The target was a DUF302 domain-containing protein from Myxococcota, and the sequence used may represent just one domain of it.

Target sequence: MARTNLRASLDLSYDEALGKIPQLLRDNGFGVLTRIDVDETLRARLGVAFRRYTILGACNPVLAHRALSADPDVGILLPCNVAVYEDDGAGRTVVAIMDPLETLADAEDAALREVAAEARTKLQHFLYCLSTSAAKHAA

The binding site combined a largely nonpolar helical surface, a few strands, and a stretch of exposed backbone. The starting design, a 69-residue minibinder, met it with its first and third helices.

Starting binder: SNSEFIRQLIRVFAEELIDHLEENPEVLDFFNGQGDIDPESEEAQRRWRAFMAANQFLQIIRYLRRRLQ

The predicted pose of the binder on its target:
């Protein structure tokens, strides 16, 4: 695997995690715009069972505006994808996010790199808050 | 094999993208501009979400293709 993702493994059920994620993303400036239920898609297209797996498309409008102002073509790299899936262990859920610095790795524009770094910091904070919420729930 | 499953996933998400574009032809209007639409209108927000969904499928396909290399 050539990419390092932002990742957390949570002591929360899949449904509990999905219930908390949109508000915690909003607390960090990210609105959920789109959703792909991968397990439902695979069942519909291939007739196969798959672990519960959702990809949320999240966008921070302030950061998106700055990125698009620096380079309009950046729009094809939006939104940020937040994968949420059941771990093999009962009662655990994984949240994984493509690192924005990896998404914009080839950008030479300093403003784009700054936006990516800010997005990464906010998403790291989101994962920290989510992990802290999971720890309090488990206790 | 993992490579065969990844290729199946790419096909699945390519089909999802094609269906999405057929159902939301306005996504192509992003590249042509949106004319005189109120940017806070429900129509503008719907077009933005449809464009973002298309991009999600594309990003997933790109990620999976890199896994084959």
């Amino acid at each position: 695997m050539a990419r390092t993702n932002l990742r957390a493994s949570l002591d929360l059920s899949y449904d509990e995690a999905l219930g908390k994620i949109p508000q915690l993303l909003r607390d960090n400036g990210f609105g959920v715009l789109t959703r792909i239920d991968v397990d439902e898609t695979l069942r519909a297209r291939l007739g196969v069972a798959f672990r519960r797996y959702t990809i949320l498309g999240a966008c921070n409008p302030v950061l998106a505006h700055r990125a698009l102002s620096a380079d309009p073509d950046v729009g094809i790299l939006l939104p940020c994808n937040v994968a949420v899936y059941e771990d093999d262990g009962a009662g655990r859920t994984v949240v994984a996010i493509m690192d924005p610095l990896e998404t914009l790795a080839d950008a030479e524009d300093a403003a784009l790199r700054e936006v990516a770094a800010e997005a990464r910091t906010k998403l790291q904070h989101f994962l920290y808050c989510l992990s802290t919420s999971a720890a309090k729930h488990a206790a | 094999s993992n490579s065969e499953f990844i290729r199946q996933l790419i096909r699945v998400f390519a089909e999802e993208l094609i269906d999405h574009l057929e159902e939301n032809p306005e996504v192509l209007d992003f590249f042509n501009g949106q004319g005189d639409i109120d940017p806070e209108s429900e129509e503008a927000q719907r077009r933005w979400r449809a464009f973002m969904a298309a991009n999600q499928f594309l990003q997933i396909i790109r990620y999976l293709r890199r896994r084959l290399q």

All structures and changes in binding were computed, and none was checked by experiment. Each variant was made from, and compared with, the best design at that point, called the incumbent. Mutations always refer to the binder.

## Variant 1

F13A/N55M/R67I altered F13, which touched target V38; N55, which hydrogen-bonded to the backbone of target G75 and L78; and R67, which had no regular partner. With these mutations, predicted binding appeared greatly diminished. No reliable pose emerged. Losing both an aromatic contact and backbone hydrogen bonds may have been responsible.

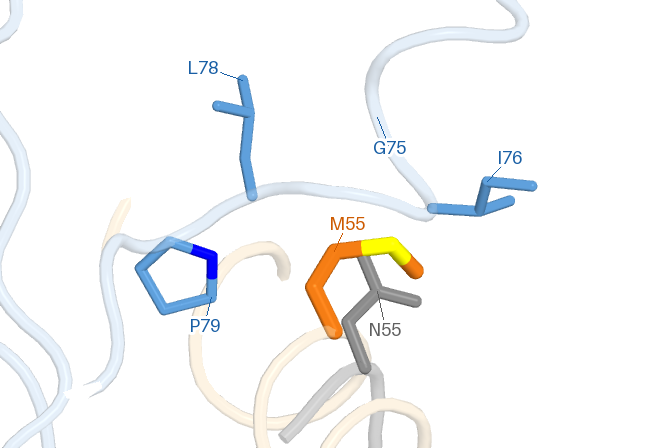
N55M beside target G75, I76, L78 and P79, with the old side chain gray, the new one orange and target residues blue. In every panel, a dashed line is a polar contact in that particular model; the discussion ignores those that don't recur across predictions.

## Variant 2

F5W/F30Y changed F5, which rested against target F50 from helix 1, and F30, outside the interface in helix 2. The variant was predicted to bind more tightly and became the incumbent. W5 reached target L42 and L46 as well as F50, while Y30 stayed uninvolved. The larger ring probably covered this hydrophobic patch better.

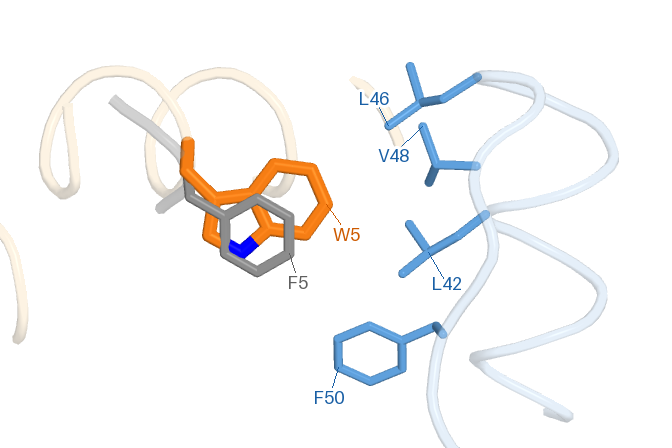
F5W with target L42, L46, V48 and F50.

## Variant 3

M52F/A53I enlarged neighbors in helix 3: M52 touched target L33, L78 and P79, and A53 touched T34. Modelled binding trailed the incumbent's by far. Both kept their partners and F52 added target C59, but binder I37 lost target L68 and binder Q59 lost its bond to L78. Stiffer, bulkier side chains may have shifted the helix.

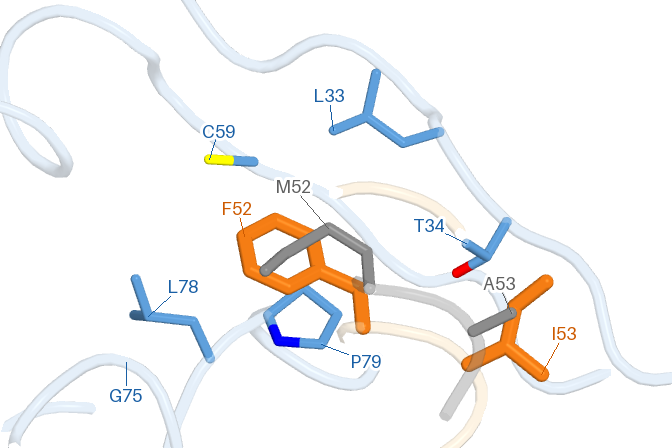
M52F/A53I with target L33, T34, C59, L78 and P79.

## Variant 4

Q8N/Y63R shortened Q8, which lay against target L46, and replaced Y63, which lacked a consistent partner. The mutations rendered the binder less sticky in the prediction. N8 only grazed L46, R63 brushed target M98 and E102, and binder I37 left target L68. These faint contacts apparently did not repay the lost packing.

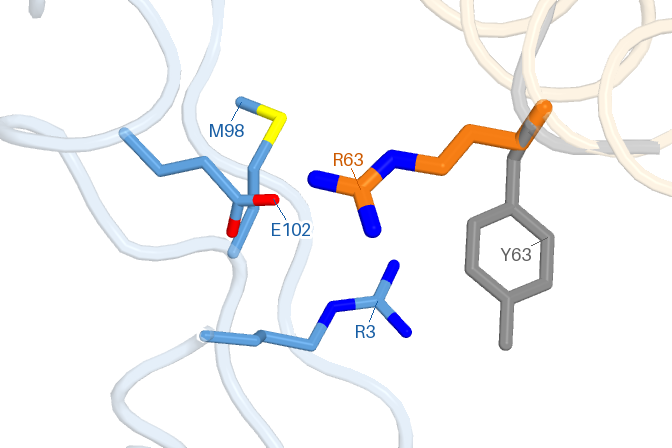
Y63R with target R3, M98 and E102.

## Variant 5

L9Y/F13N/F57S replaced hydrophobic residues that met target L42, V38 and I36, respectively. Predicted engagement with the target faded sharply. The binder could not be placed reliably, plausibly because small polar side chains at 13 and 57 left nonpolar surface uncovered.

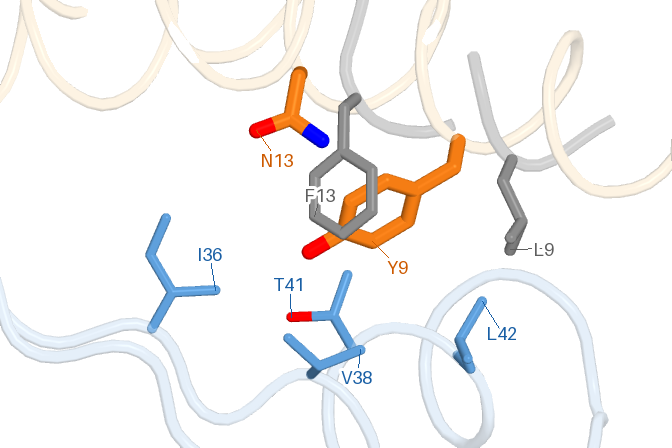
L9Y/F13N with target I36, V38, T41 and L42.

## Variant 6

A53K/F57Y changed helix 3 where A53 touched target T34 and F57 touched I36. With this pair, computed binding appeared enhanced, and the variant became the incumbent. Both contacts persisted, and K53 added a hydrogen bond to the backbone of target R35. Lysine's reach probably helped, although Y57 may have contributed.

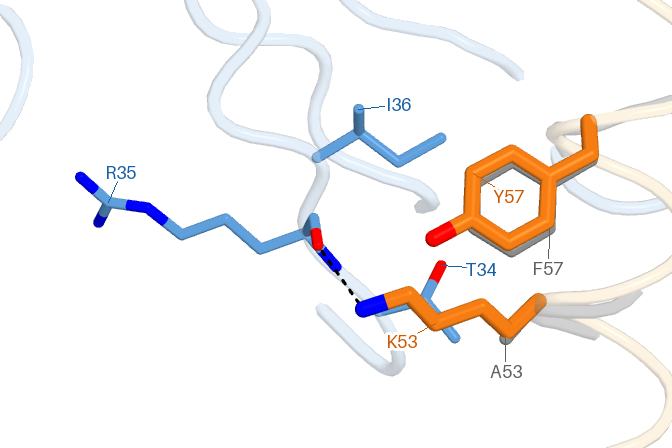
A53K/F57Y with target T34, R35 and I36.

## Variant 7

E16Y/R62K replaced E16, which lay against target T41 and formed a salt bridge with R45, and R62, which skimmed L77. The variant was predicted to bind far more loosely. Y16 still touched T41 and R45 but could not pair charges, and K62 remained marginal. The missing salt bridge likely explained part of the drop.

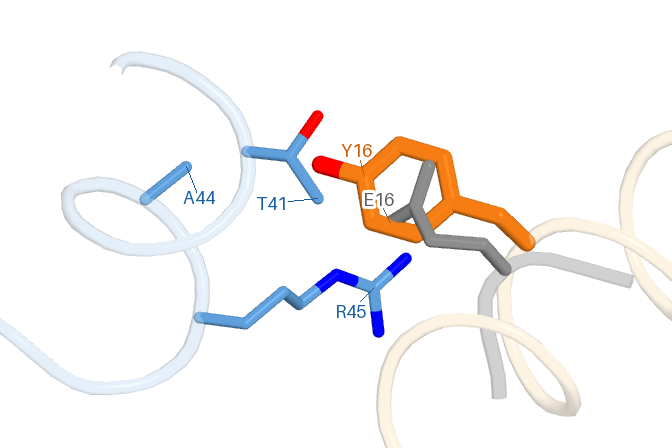
E16Y with target T41, A44 and R45.

## Variant 8

E40K/F51Y/Q59M changed E40, an uninvolved loop residue; F51, which touched target G75; and Q59, which hydrogen-bonded to target N81 and the L77–P79 backbone. Modelled binding surpassed the incumbent's, so all three were carried forward.

Y51 hydrogen-bonded to the G75 backbone, and M59 nestled against L77, L78 and P79. K40 found no partner, though nearby binder D38 gained target H65. Hydrophobic packing may have compensated for glutamine's bonds, but no mutation could be credited alone.

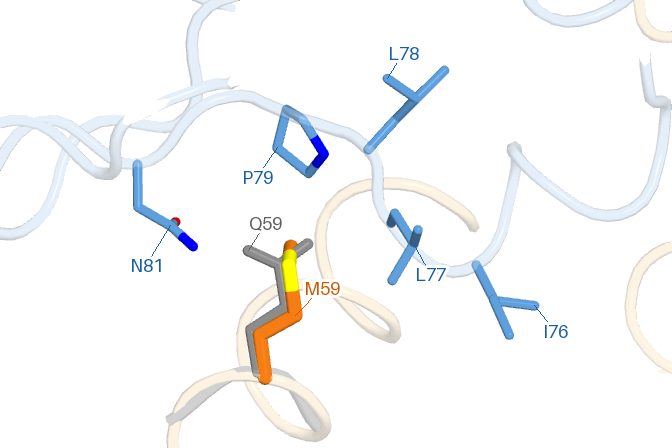
Q59M with target I76, L77, L78, P79 and N81.

## Variant 9

E16R/R49K reversed the charge of E16, a partner of target R45, and replaced R49, which touched target L33. The mutations made the binder less sticky in the model. K49 retained L33, whereas R16 put positive charge beside R45, suggesting repulsion.

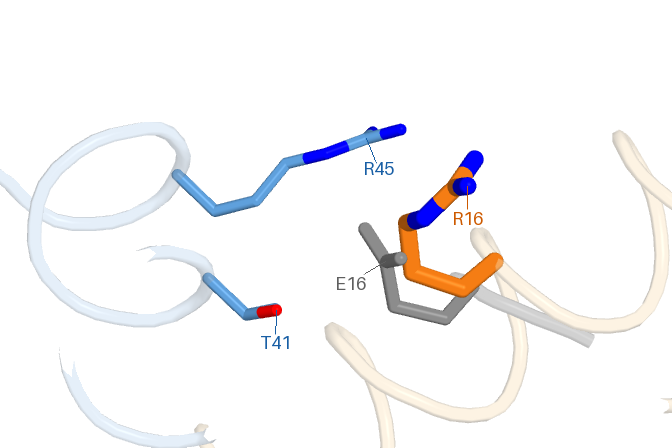
E16R with target T41 and R45.

## Variant 10

I37Y/W48V/Q56I altered loop residue I37, on target L68; W48, on L68 and L78; and Q56, which hydrogen-bonded to target T34 and N81. Computed engagement fell steeply. Y37 kept L68, but V48 lost its partners and I56 touched the target without hydrogen bonding. Binder K53 also lost its bond to target R35. Either the smaller residue at 48 or the nonpolar one at 56 could have been costly.

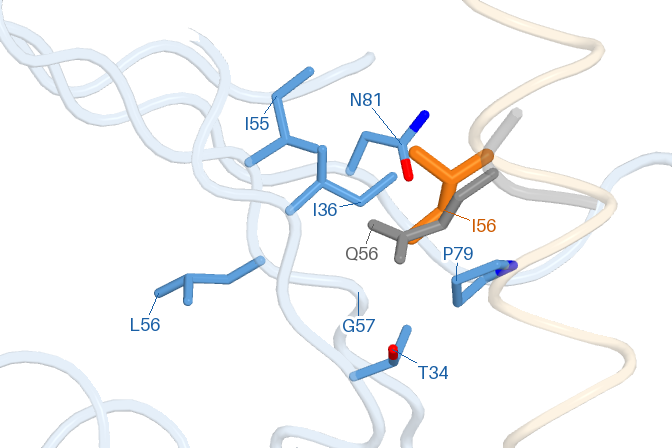
Q56I with target T34, I36, P79 and N81.

## Variant 11

V12Y/Q56K/R62Y replaced V12, seated against target L42, R45 and L46; Q56, bonded to target T34 and N81; and the now unengaged R62. With these changes, predicted binding appeared much diminished. No dependable pose resulted. Tyrosine may have crowded valine's niche, and lysine could not accept hydrogen bonds as glutamine could.

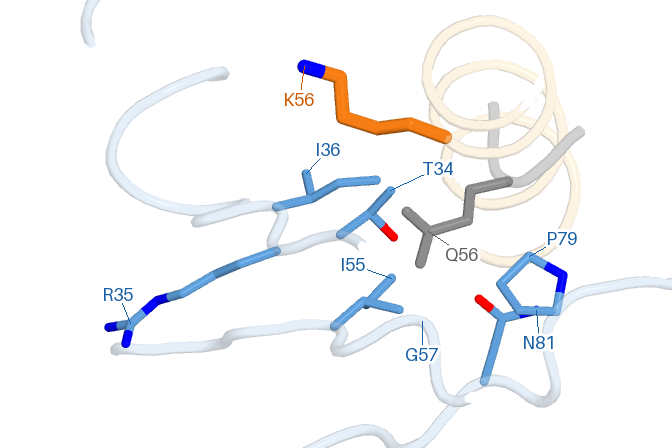
Q56K with target T34, I36, P79 and N81.

## Variant 12

V12Y/F13N/K53E changed V12 and F13, which faced target L42 and V38, and K53, bonded to the backbone of target R35. The variant was expected to bind far more loosely. Its position was uncertain. Helix 1 packing may have suffered, and glutamate could not donate lysine's hydrogen bond.

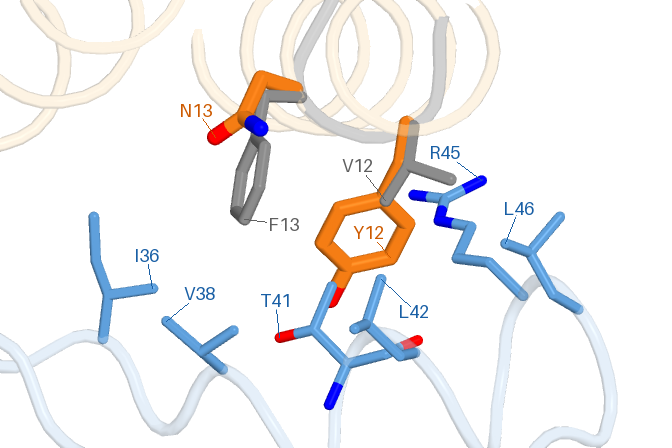
V12Y/F13N, laid onto the earlier design's pose, with target V38, T41, L42, R45 and L46.

## Variant 13

D19N/I37L neutralized D19, another salt-bridge partner of target R45, and reshaped I37, which touched target L68. Predicted binding resembled that of the incumbent, which was retained. N19 only brushed R45, while L37 kept L68 and added target P72. Either the salt bridge was dispensable or the added packing offset its loss.

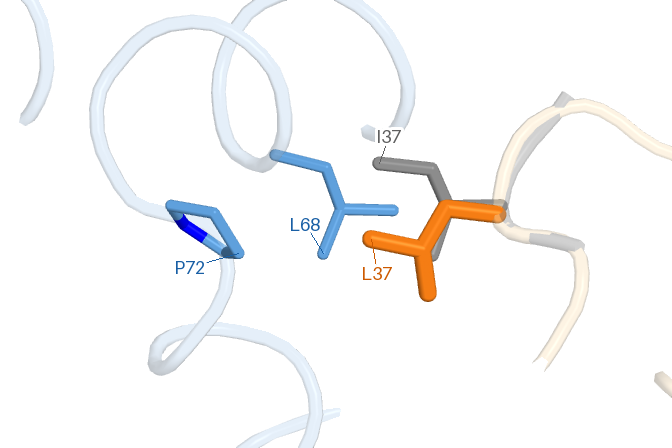
I37L with target L68 and P72.

## Variant 14

K53E/Q56Y replaced the residues that hydrogen-bonded to target R35 (K53) and to T34 and N81 (Q56). The pair rendered the binder much less sticky in the prediction. No convincing complex formed, perhaps because neither replacement could reproduce those bonds.

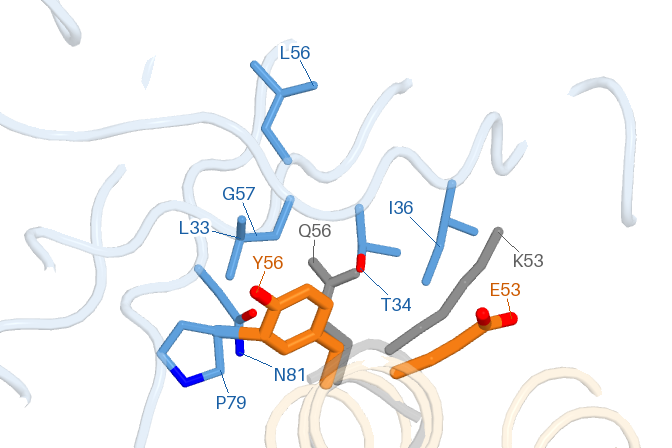
K53E/Q56Y with target T34, I36, P79 and N81.

## Variant 15

V12I/Q56F enlarged V12, beside target L42, R45 and L46, and swapped the amide bonded to target T34 and N81 for a ring. Modelled engagement faded markedly, and no trustworthy pose was found. Since V12I was conservative, losing glutamine seemed the likelier cause, though it was not isolated.

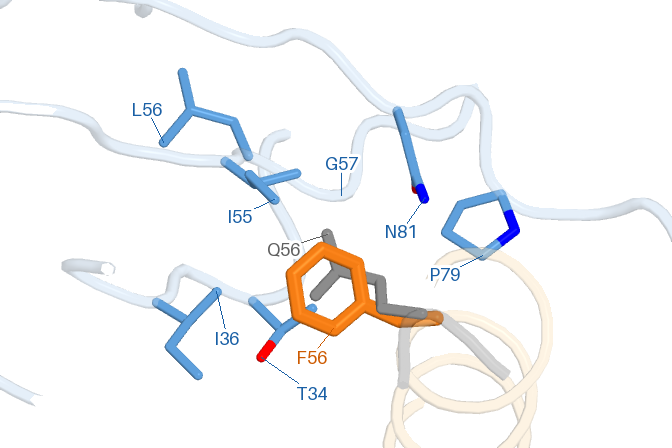
Q56F with target T34, I36, P79 and N81.

## Variant 16

F13I/K53Q/Y57M altered residues touching target V38, T34 and I36, respectively, with K53 also bonded to R35. With this combination, computed binding appeared greatly diminished. I13 lost V38, Q53 kept T34 without the R35 bond, and M57 only grazed I36. Despite new contacts elsewhere, the smaller side chains probably fitted less well.

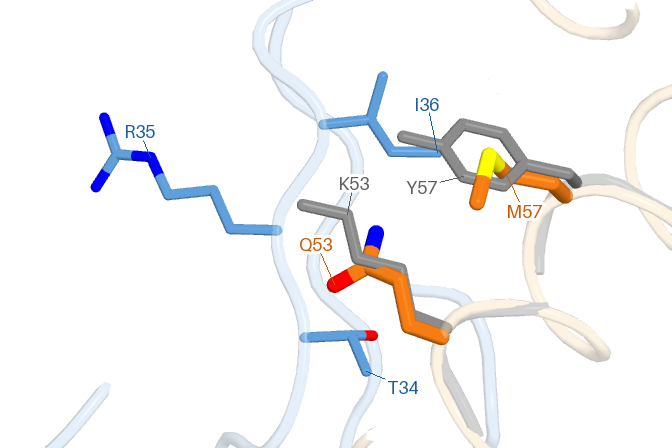
K53Q/Y57M with target T34, R35 and I36.

## Variant 17

E16D/N55E shortened E16, which met target T41 and R45, and charged N55, bonded to the backbone of target G75 and L78. The variant was predicted to bind far more loosely. D16 kept the salt bridge but lost the packing, while E55 merely touched G75. Glutamate's inability to donate hydrogen bonds probably mattered.

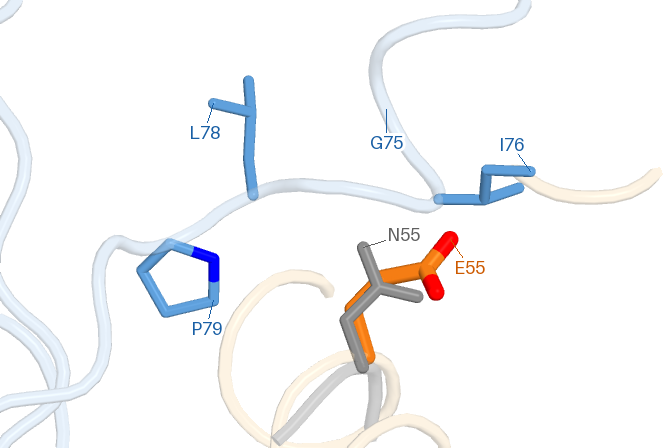
N55E with target G75, I76, L78 and P79.

## What the target favored

The best design was variant 8, carrying F5W/F30Y/E40K/F51Y/A53K/F57Y/Q59M. It was predicted to bind far better than the start, with a confidently modelled interface.

Final binder: SNSEWIRQLIRVFAEELIDHLEENPEVLDYFNGQGDIDPKSEEAQRRWRAYMKANQYLMIIRYLRRRLQ

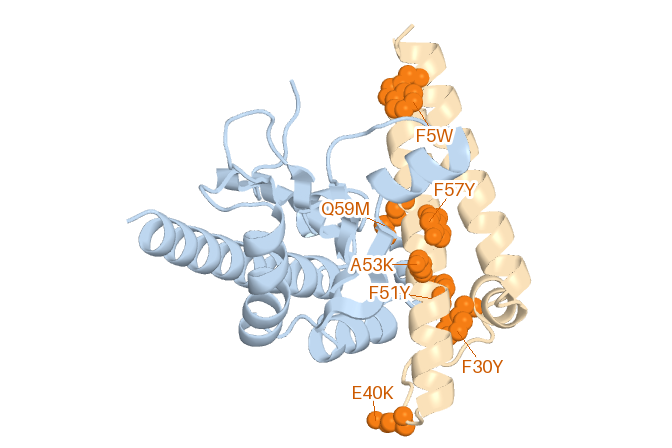
The final complex, with the target pale blue, the binder pale orange and side chains that differ from the start as orange spheres.

Every variant combined mutations, so preferences at single positions remained inferences. In binder helix 1, the predictions favored a large aromatic at 5, compact hydrophobes at 9 and 12, and phenylalanine at 13, covering target V38, L42, L46 and F50. Glutamate at 16 offered both charge and reach toward target R45.

In binder helix 3, they favored W48, M52, an aromatic at 57 and M59 for packing. Y51, K53 and N55 supplied hydrogen bonds to the target backbone, and Q56 bonded to target T34 and N81.

The predictions argued against replacing binder N55 or Q56, shrinking the aromatics at 13, 48 or 57, adding bulk at 12 or 52, and placing positive charge beside target R45.